A tryptophan on a loop of the target, a DUF427 domain-containing protein from Nisaea, is the landmark of this site. The starting design, a 93-residue minibinder, gathers side chains from its first three helices around that ring. All structures and binding changes described here are computational predictions, not experimental observations.

Target sequence: MFDQVLVARIGDTEIARAAERETLTIEGSVYFPPETVNFELLRESEMRTRCPWRGEALYYDVLDQDRIVTNAAWSYPRPTKKAARIRNFVSFWKEVIVSPL

Starting binder: SEYEEIDEFIRKVLNDENLSVDDIVEEFKNLLKGAPPDVITHFIKNLLPVGVELGRYSSKTVAKMAQELLDEFGDSLYEESVKELKKLIKELQ

Backbone model:
């Protein structure tokens, strides 16, 4: 059985890498375990959203050399009980592309 | 699961006798403003069957609500999510 590795990239810069079985995919969003994410490339932003079924999303800007992609990542540090499985997992969108290695 | 709570919220809002269709769409827009793309996609995907099953509004009206949300948020969603939502909305009309 072949186990894929998923990588989150901005341009040629790798932000996260995990075996697919270690990730969770929800409606196209790949959630990476926090230990697989290079947080040196993330800067916490002030943006927050809250919904009753996930809890509060904490957002990050993604740093790619001298450019900043605002709010291109998010996580749930204090999810609801129903969303506990994605606690602290990080997901990405827009200019950050998730694809197989 | 988180999916059951989405359905319950949708039913609560669609059943609110004090809300017009425009009020309902605005309530949904306010809930979804700035939310992650998967949350928005999941909400719209659940709105369609839940709204139809509830039967308070016609399938055409439910599709219109979903289309308004897609118009508002589509630029912040994954391309494949937008394609899927357009297909589902069209099938309901």
């Amino acid at each position: 059985m072949f186990d894929q590795v998923l990588v989150a990239r901005i341009g040629d810069t790798e932000i996260a890498r995990a075996a697919e079985r270690e990730t969770l995919t929800i409606e196209g969003s790949v959630y990476f375990p926090p230990e697989t994410v290079n947080f040196e490339l993330l800067r916490e932003s002030e943006m927050r959203t809250r919904c009753p079924w996930r809890g509060e999303a904490l957002y990050y800007d993604v740093l790619d050399q001298d450019r900043i992609v605002t709010n291109a990542a998010w996580s749930y540090p204090r999810p609801t009980k129903k969303a506990a499985r994605i606690r602290n997992f990080v997901s990405f969108w827009k200019e950050v592309i998730v694809s197989p290695l | 699961s988180e999916y059951e709570e989405i359905d319950e919220f949708i039913r609560k809002v669609l059943n609110d006798e004090n809300l017009s269709v425009d009020d309902i769409v605005e309530e949904f827009k306010n809930l979804l403003k700035g939310a992650p793309p998967d949350v928005i996609t999941h909400f719209i995907k659940n709105l369609l069957p839940v709204g139809v099953e509830l039967g308070r509004y016609s399938s055409k009206t439910v599709a219109k609500m979903a289309q308004e949300l897609l118009d508002e948020f589509g630029d912040s969603l994954y391309e494949e999510s937008v394609k899927e939502l357009k297909k589902l909305i069209k099938e309901l009309q």

The tryptophan is target Trp53, surrounded by binder Glu2, Ile6, Leu31, Val39 and Phe43. Binder Pro36 and Pro37 cover an aromatic patch formed by target Tyr59, Trp74 and Trp93. Binder helix 3 and Tyr78 meet a more polar surface that includes target Glu27, Ser29, Tyr31 and Arg54.

Grafting P37W onto the starting design is predicted to loosen its grip on the target greatly. Binder Pro37, at the head of helix 3, rests against target Trp74 and Trp93, and the mutant has no reliably modelled pose. A bulky indole probably cannot fit where the compact proline ring sits.

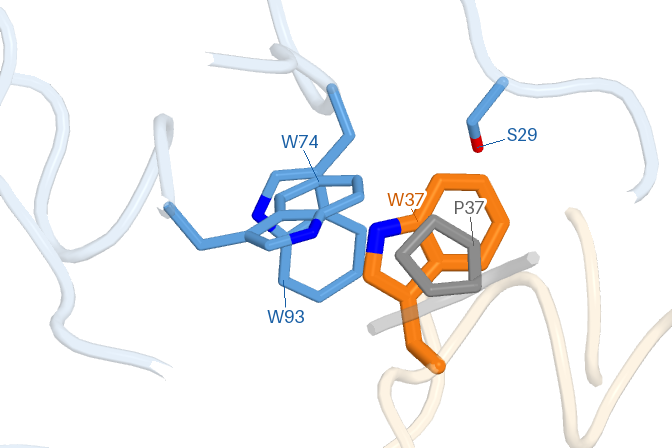
P37W, with the old side chain in gray, the new one in orange, and target Ser29, Trp74 and Trp93 in blue. The close-ups each come from a single predicted structure, whose polar contacts are dashed; the text follows the consensus of the predictions, so the two can differ.

When S1D+Y78P is introduced into the starting design, predicted binding is much weaker. Binder Ser1 only grazes target Lys82, whereas the loop residue Tyr78 lies on target Gly28 and Ser29 and hydrogen-bonds to Ser29 and the Phe92 backbone. The mutant cannot be placed with confidence. Losing the tyrosine is the likelier cause, though the replacements are not separated.

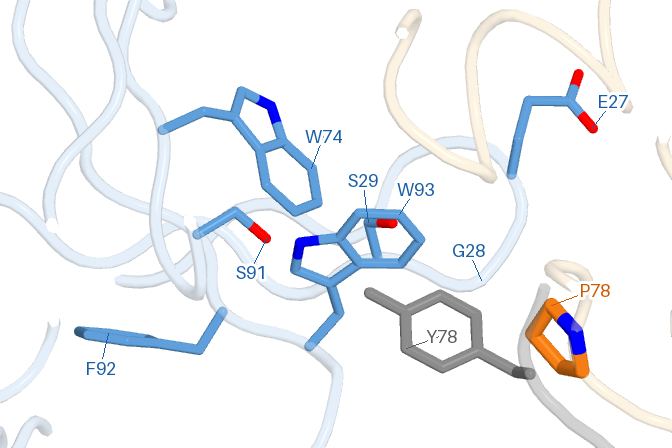
Y78P beside target Gly28, Ser29, Phe92 and Trp93.

For E5V+P37Y, the binding outlook is likely to be strongly negative. Binder Glu5 in helix 1 leans on target Lys82 beforehand, and no dependable complex emerges afterwards. Another large ring at binder position 37 may crowd the target's tryptophans, but removing an acid near a lysine could also contribute.

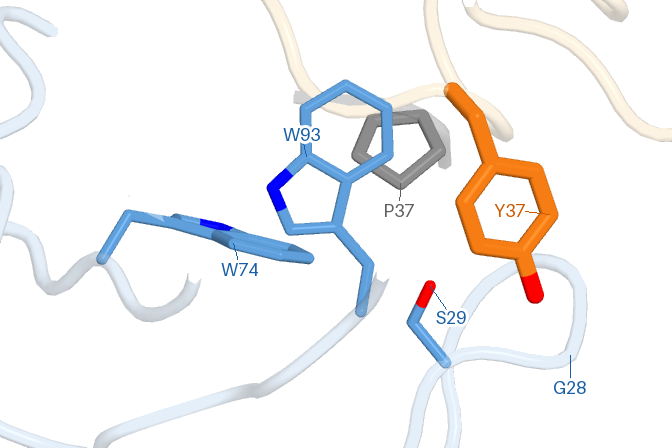
P37Y with target Gly28, Ser29, Trp74 and Trp93.

Putting K45H into the starting design sharply loosens its modelled grip. Binder Lys45 in helix 3 forms a salt bridge with target Glu27, and the mutant's placement is uncertain. Histidine is shorter and less flexible, so it may be unable to bring a polar group to that carboxylate.

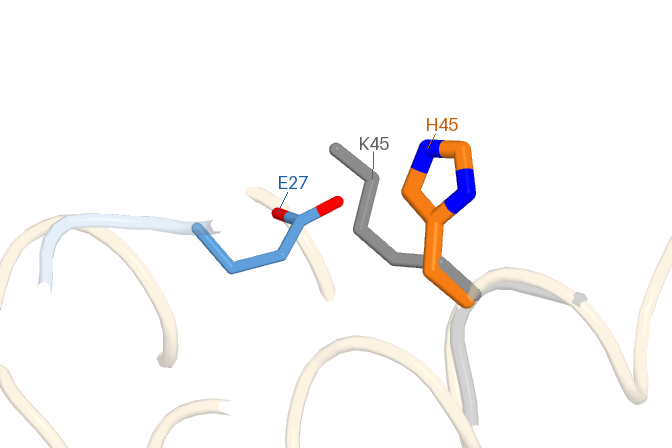
K45H laid onto the earlier design's pose, next to target Glu27.

When F9Y+F43L is introduced, predicted binding improves greatly, and this mutant becomes the current lead. Binder Phe9 in helix 1 has no consistent target contact, but Tyr9 lies against target Pro52 and Trp53. Leu43 in helix 3 keeps the phenylalanine's contact with Trp53, and binder Leu31 now reaches Pro52. The pair seems to fit the binder more closely around this target loop, though neither replacement can be credited alone.

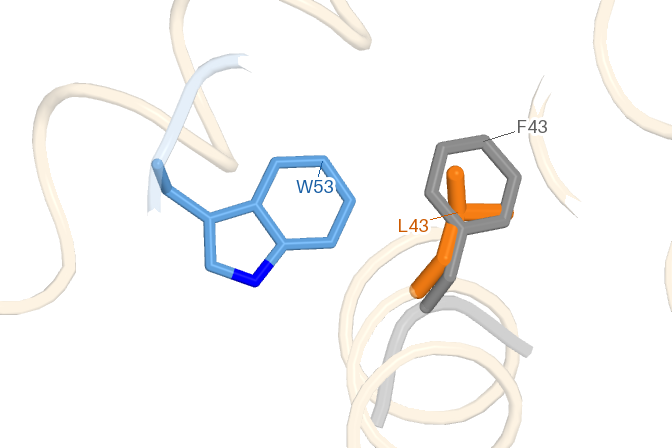
F43L against target Trp53.

The expected effect of V39Q+Y78L on the current lead's binding is strongly negative. Binder Val39 in helix 3 nestles against target Cys51, Trp53 and Arg54, and the mutant finds no trustworthy pose. Glutamine brings a longer, polar group into that space, while leucine cannot make the side-chain hydrogen bonds of binder Tyr78. Either could be responsible.

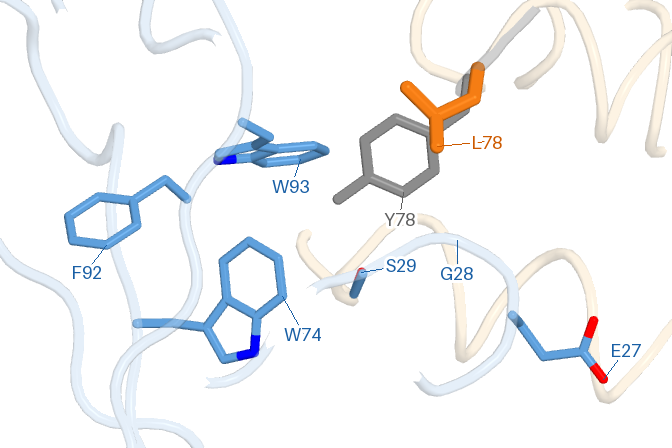
Y78L overlaid on the earlier pose, near target Gly28, Ser29, Phe92 and Trp93.

Grafting D38A+S76D onto the current lead is predicted to weaken its hold severely. Binder Asp38 in helix 3 hydrogen-bonds to target Tyr31 and pairs with Arg54, while the binder's loop residue Ser76 just brushes target Trp93. The mutant's contacts cannot be assigned. Removing the Asp38 carboxylate is a plausible cause, although a new charge beside Trp93 may add to the cost.

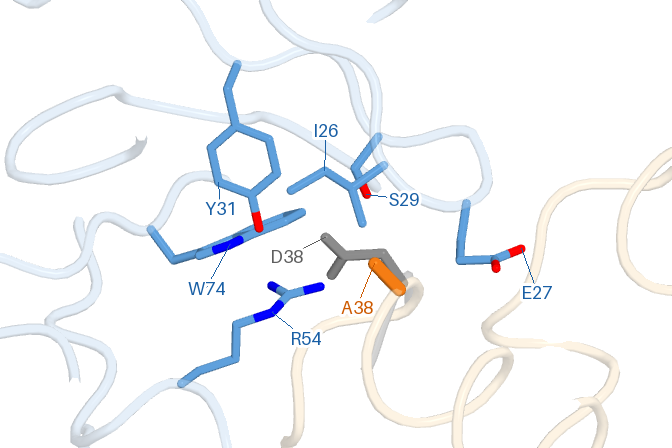
D38A set on the earlier pose, among target Glu27, Ser29, Tyr31 and Arg54.

When I6L is introduced, computed binding improves, and the replacement is carried forward. Both side chains touch target Trp53 from binder helix 1. With leucine, binder His42 gains a hydrogen bond to Trp53, while binder Val39 loses contact with target Arg54. Moving the side-chain branch away from the backbone may let the indole settle more comfortably.

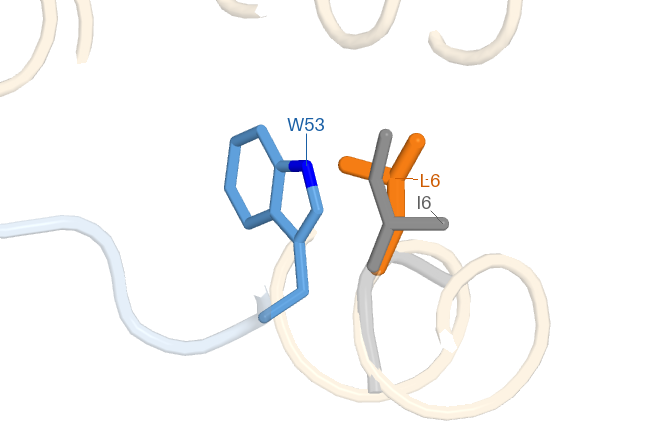
I6L beside target Trp53.

For T41V, the binding forecast is strongly negative. Binder Thr41 in helix 3 sits against target Glu27, and the valine mutant yields no convincing complex. The side chains are nearly the same shape, so the hydroxyl presumably suits this polar neighborhood, but the modelled contact does not explain so large a loss.

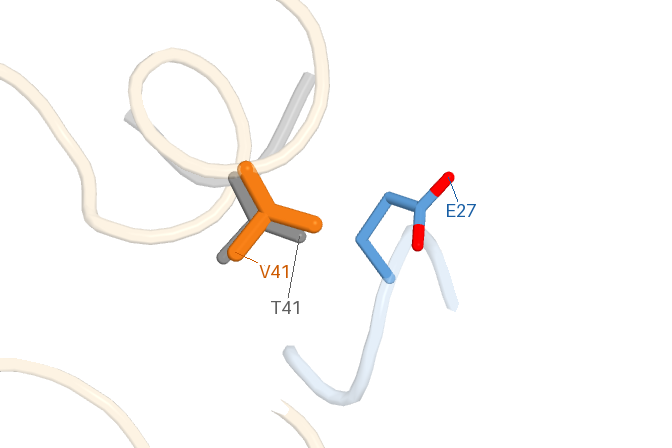
T41V superimposed on the earlier pose, with target Glu27.

Adding L43V+Y78L to the current lead greatly loosens its predicted grip. Binder Leu43 touches target Trp53, and binder Tyr78 spans target Gly28, Ser29 and Trp93, with a hydrogen bond to Ser29. No clear pose remains. Valine may fall short of the indole, and leucine lacks the tyrosine's ring and hydroxyl, but their shares are unknown.

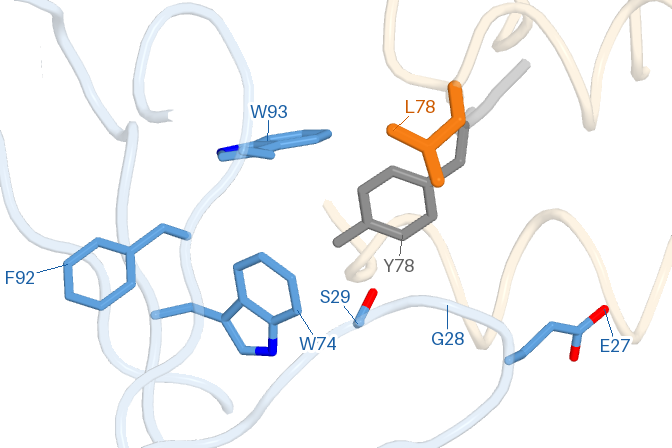
Y78L with target Gly28, Ser29, Phe92 and Trp93.

When L6I+G34P is introduced, modelled binding is much weaker. Binder Ile6 still touches target Trp53. In the loop before helix 3, the backbone hydrogen bond from Gly34 to target Tyr59 gives way to one from Pro34 to target Thr49. Despite some new contacts, binder Pro36 leaves target Tyr59, Tyr9 leaves target Pro52, and Glu4 loses its salt bridge to target Lys82. Undoing I6L probably costs something, and a stiffer loop may shift the binder as well.

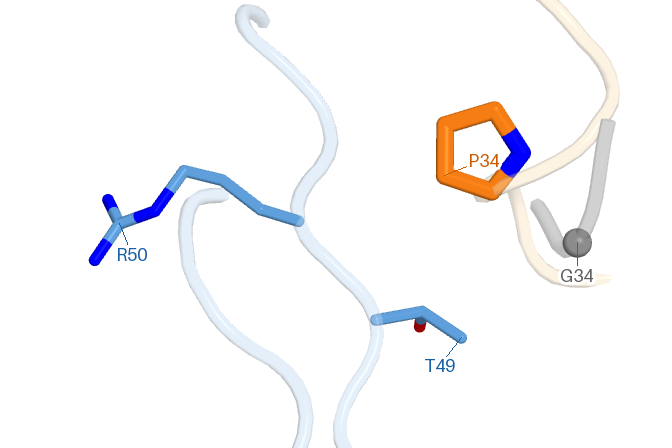
G34P near target Thr49 and Arg50, with the old binder laid onto the new pose.

The binding outlook for H42S+L77I is likely positive, and both replacements join the current lead. Binder His42 in helix 3 contacts target Glu27 and hydrogen-bonds to Trp53, whereas Ser42 hardly reaches Glu27. Binder loop position 77 skims target Trp93 before and after. Binder Asp38 moves its contact from target Glu27 to Ile26 and regains a hydrogen bond to Ser29. The smaller serine may give that aspartate room, although Ile77 could also matter.

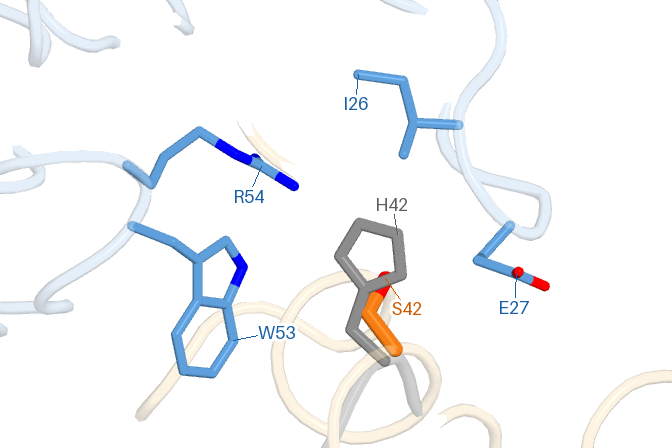
H42S amid target Ile26, Glu27, Trp53 and Arg54.

Grafting E5L+D38R onto the current lead is expected to loosen its grip drastically. Binder Glu5 lies along target Trp53 and Lys82, and binder Asp38 bonds to target Ser29, Tyr31 and Arg54. The mutant has no credible docked arrangement. A long, positive side chain facing Arg54 is the obvious suspect, though the effect of Leu5 is not separated from it.

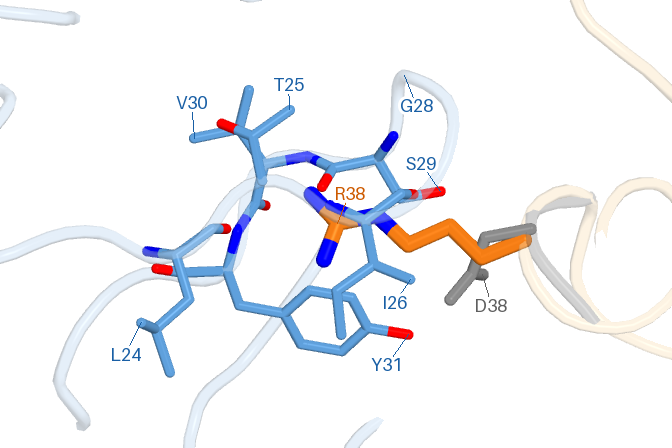
D38R placed on the earlier pose, by target Ile26, Gly28, Ser29 and Tyr31.

When E2L+P37E is introduced, predicted binding falls steeply. Binder Glu2 in helix 1 forms a salt bridge with target Arg54 and touches Lys82 and Ala83, and the mutant's pose is unresolved. Leucine cannot keep that bridge, and glutamate at binder position 37 would put a charge against target Trp74 and Trp93. Both may hurt.

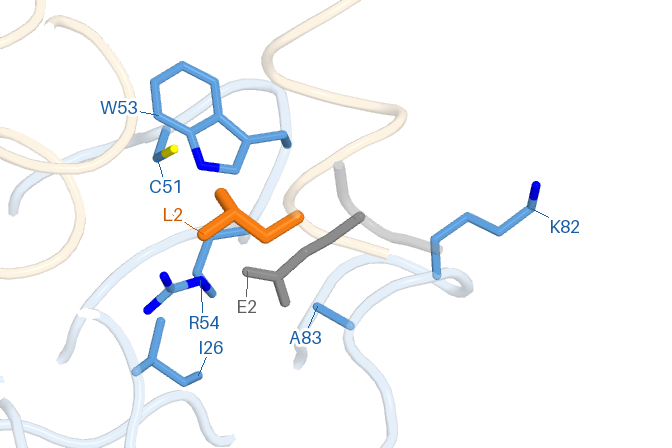
E2L laid onto the earlier pose, near target Trp53, Arg54, Lys82 and Ala83.

For K45Q, the binding outlook is likely neutral, and the current lead keeps its lysine. The salt bridge to target Glu27 becomes a hydrogen bond, and binder Glu84 no longer sits close to that like charge. A long, neutral donor therefore seems adequate here, perhaps helped by reduced repulsion.

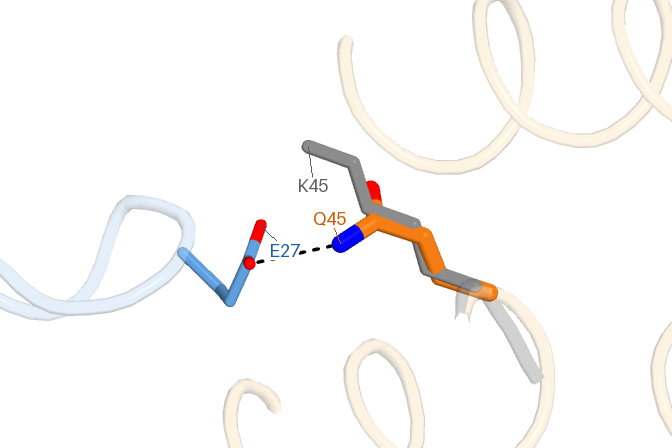
K45Q facing target Glu27.

Adding L6W+S81G to the current lead loosens its computed grip. Binder Trp6 reaches beyond target Trp53 to Cys51 and Pro52, but binder Glu2 loses its packing against target Arg54, Lys82 and Ala83. In helix 5, Gly81 gives up the serine's faint contact with target Glu27. The large ring may displace the start of helix 1, and glycine may destabilize its own helix.

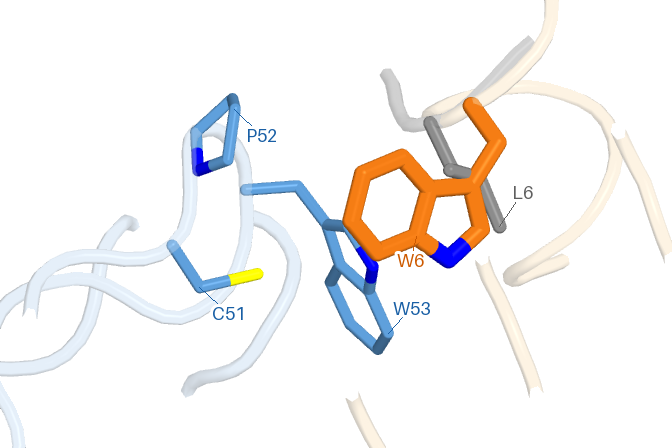
L6W against target Cys51, Pro52 and Trp53.

When S1D+Y9F is introduced, predicted binding is essentially unchanged, and neither replacement is kept. Binder Asp1, like serine, only grazes target Lys82, and binder Phe9 covers target Pro52 and Trp53 as tyrosine does. The hydroxyl appears dispensable, which hints that Leu43 helps the ring at position 9 engage. The apparent tolerance of Asp1 also points to Y78P as the trouble in S1D+Y78P.

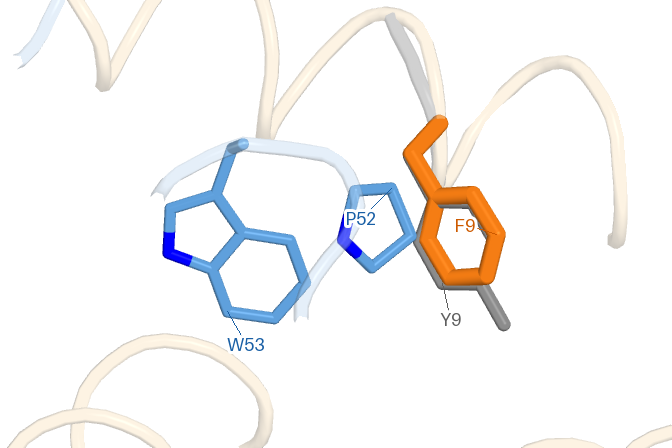
Y9F alongside target Pro52 and Trp53.

The binding outlook for Y3F+L6F is likely negative, so the current lead stands. In binder helix 1, Phe3 rests on target Ile26, which Tyr3 scarcely reaches, and Phe6 stays on target Trp53. However, binder Glu2 loses its salt bridge to target Arg54 and its contact with Lys82. The resemblance to the Trp6 mutant suggests that bulk at position 6 pushes Glu2 away, although neither aromatic is tested alone.

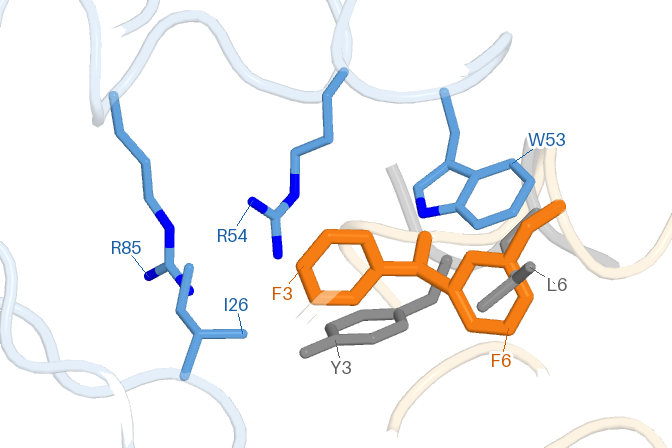
Y3F+L6F with target Ile26, Trp53, Arg54 and Arg85.

The best design of the series carries I6L+F9Y+H42S+F43L+L77I. It is predicted to bind far better than the starting design, and its interface is modelled with confidence.

Final binder: SEYEELDEYIRKVLNDENLSVDDIVEEFKNLLKGAPPDVITSLIKNLLPVGVELGRYSSKTVAKMAQELLDEFGDSIYEESVKELKKLIKELQ

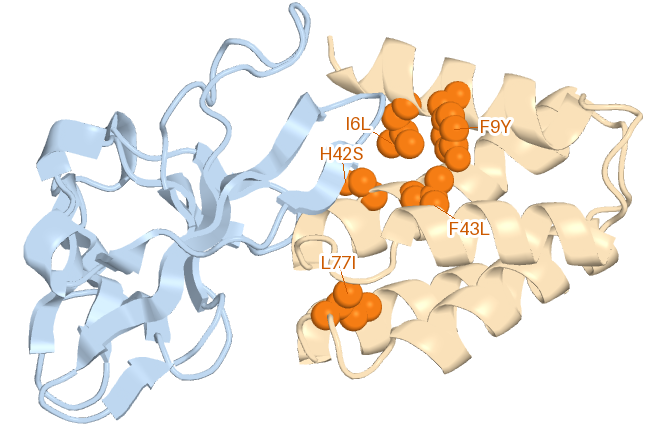
The final complex, with the target in pale blue, the binder in pale orange, and side chains that differ from the start as orange spheres.

The predictions favor a close hydrophobic collar around target Pro52 and Trp53, made of leucines at binder positions 6, 31 and 43, valine at 39, and either tyrosine or phenylalanine at 9. On the aromatic patch of target Tyr59, Trp74 and Trp93, they favor keeping the binder's flexible Gly34 and compact Pro36 and Pro37.

On the polar side, the preferred binder has Asp38 bonded to target Ser29, Tyr31 and Arg54, Glu2 paired with target Arg54, and Tyr78 over target Gly28 and Ser29. Facing target Glu27, it has threonine at 41, lysine or glutamine at 45, and a small serine at 42, which is tested only together with Ile77.

The clearest things to avoid, by these predictions, are tryptophan at binder position 37, valine at 41 and histidine at 45. Paired replacements also argue, less directly, against aromatics at 6, proline at 34, tyrosine or glutamate at 37, and any loss of Asp38 or Tyr78.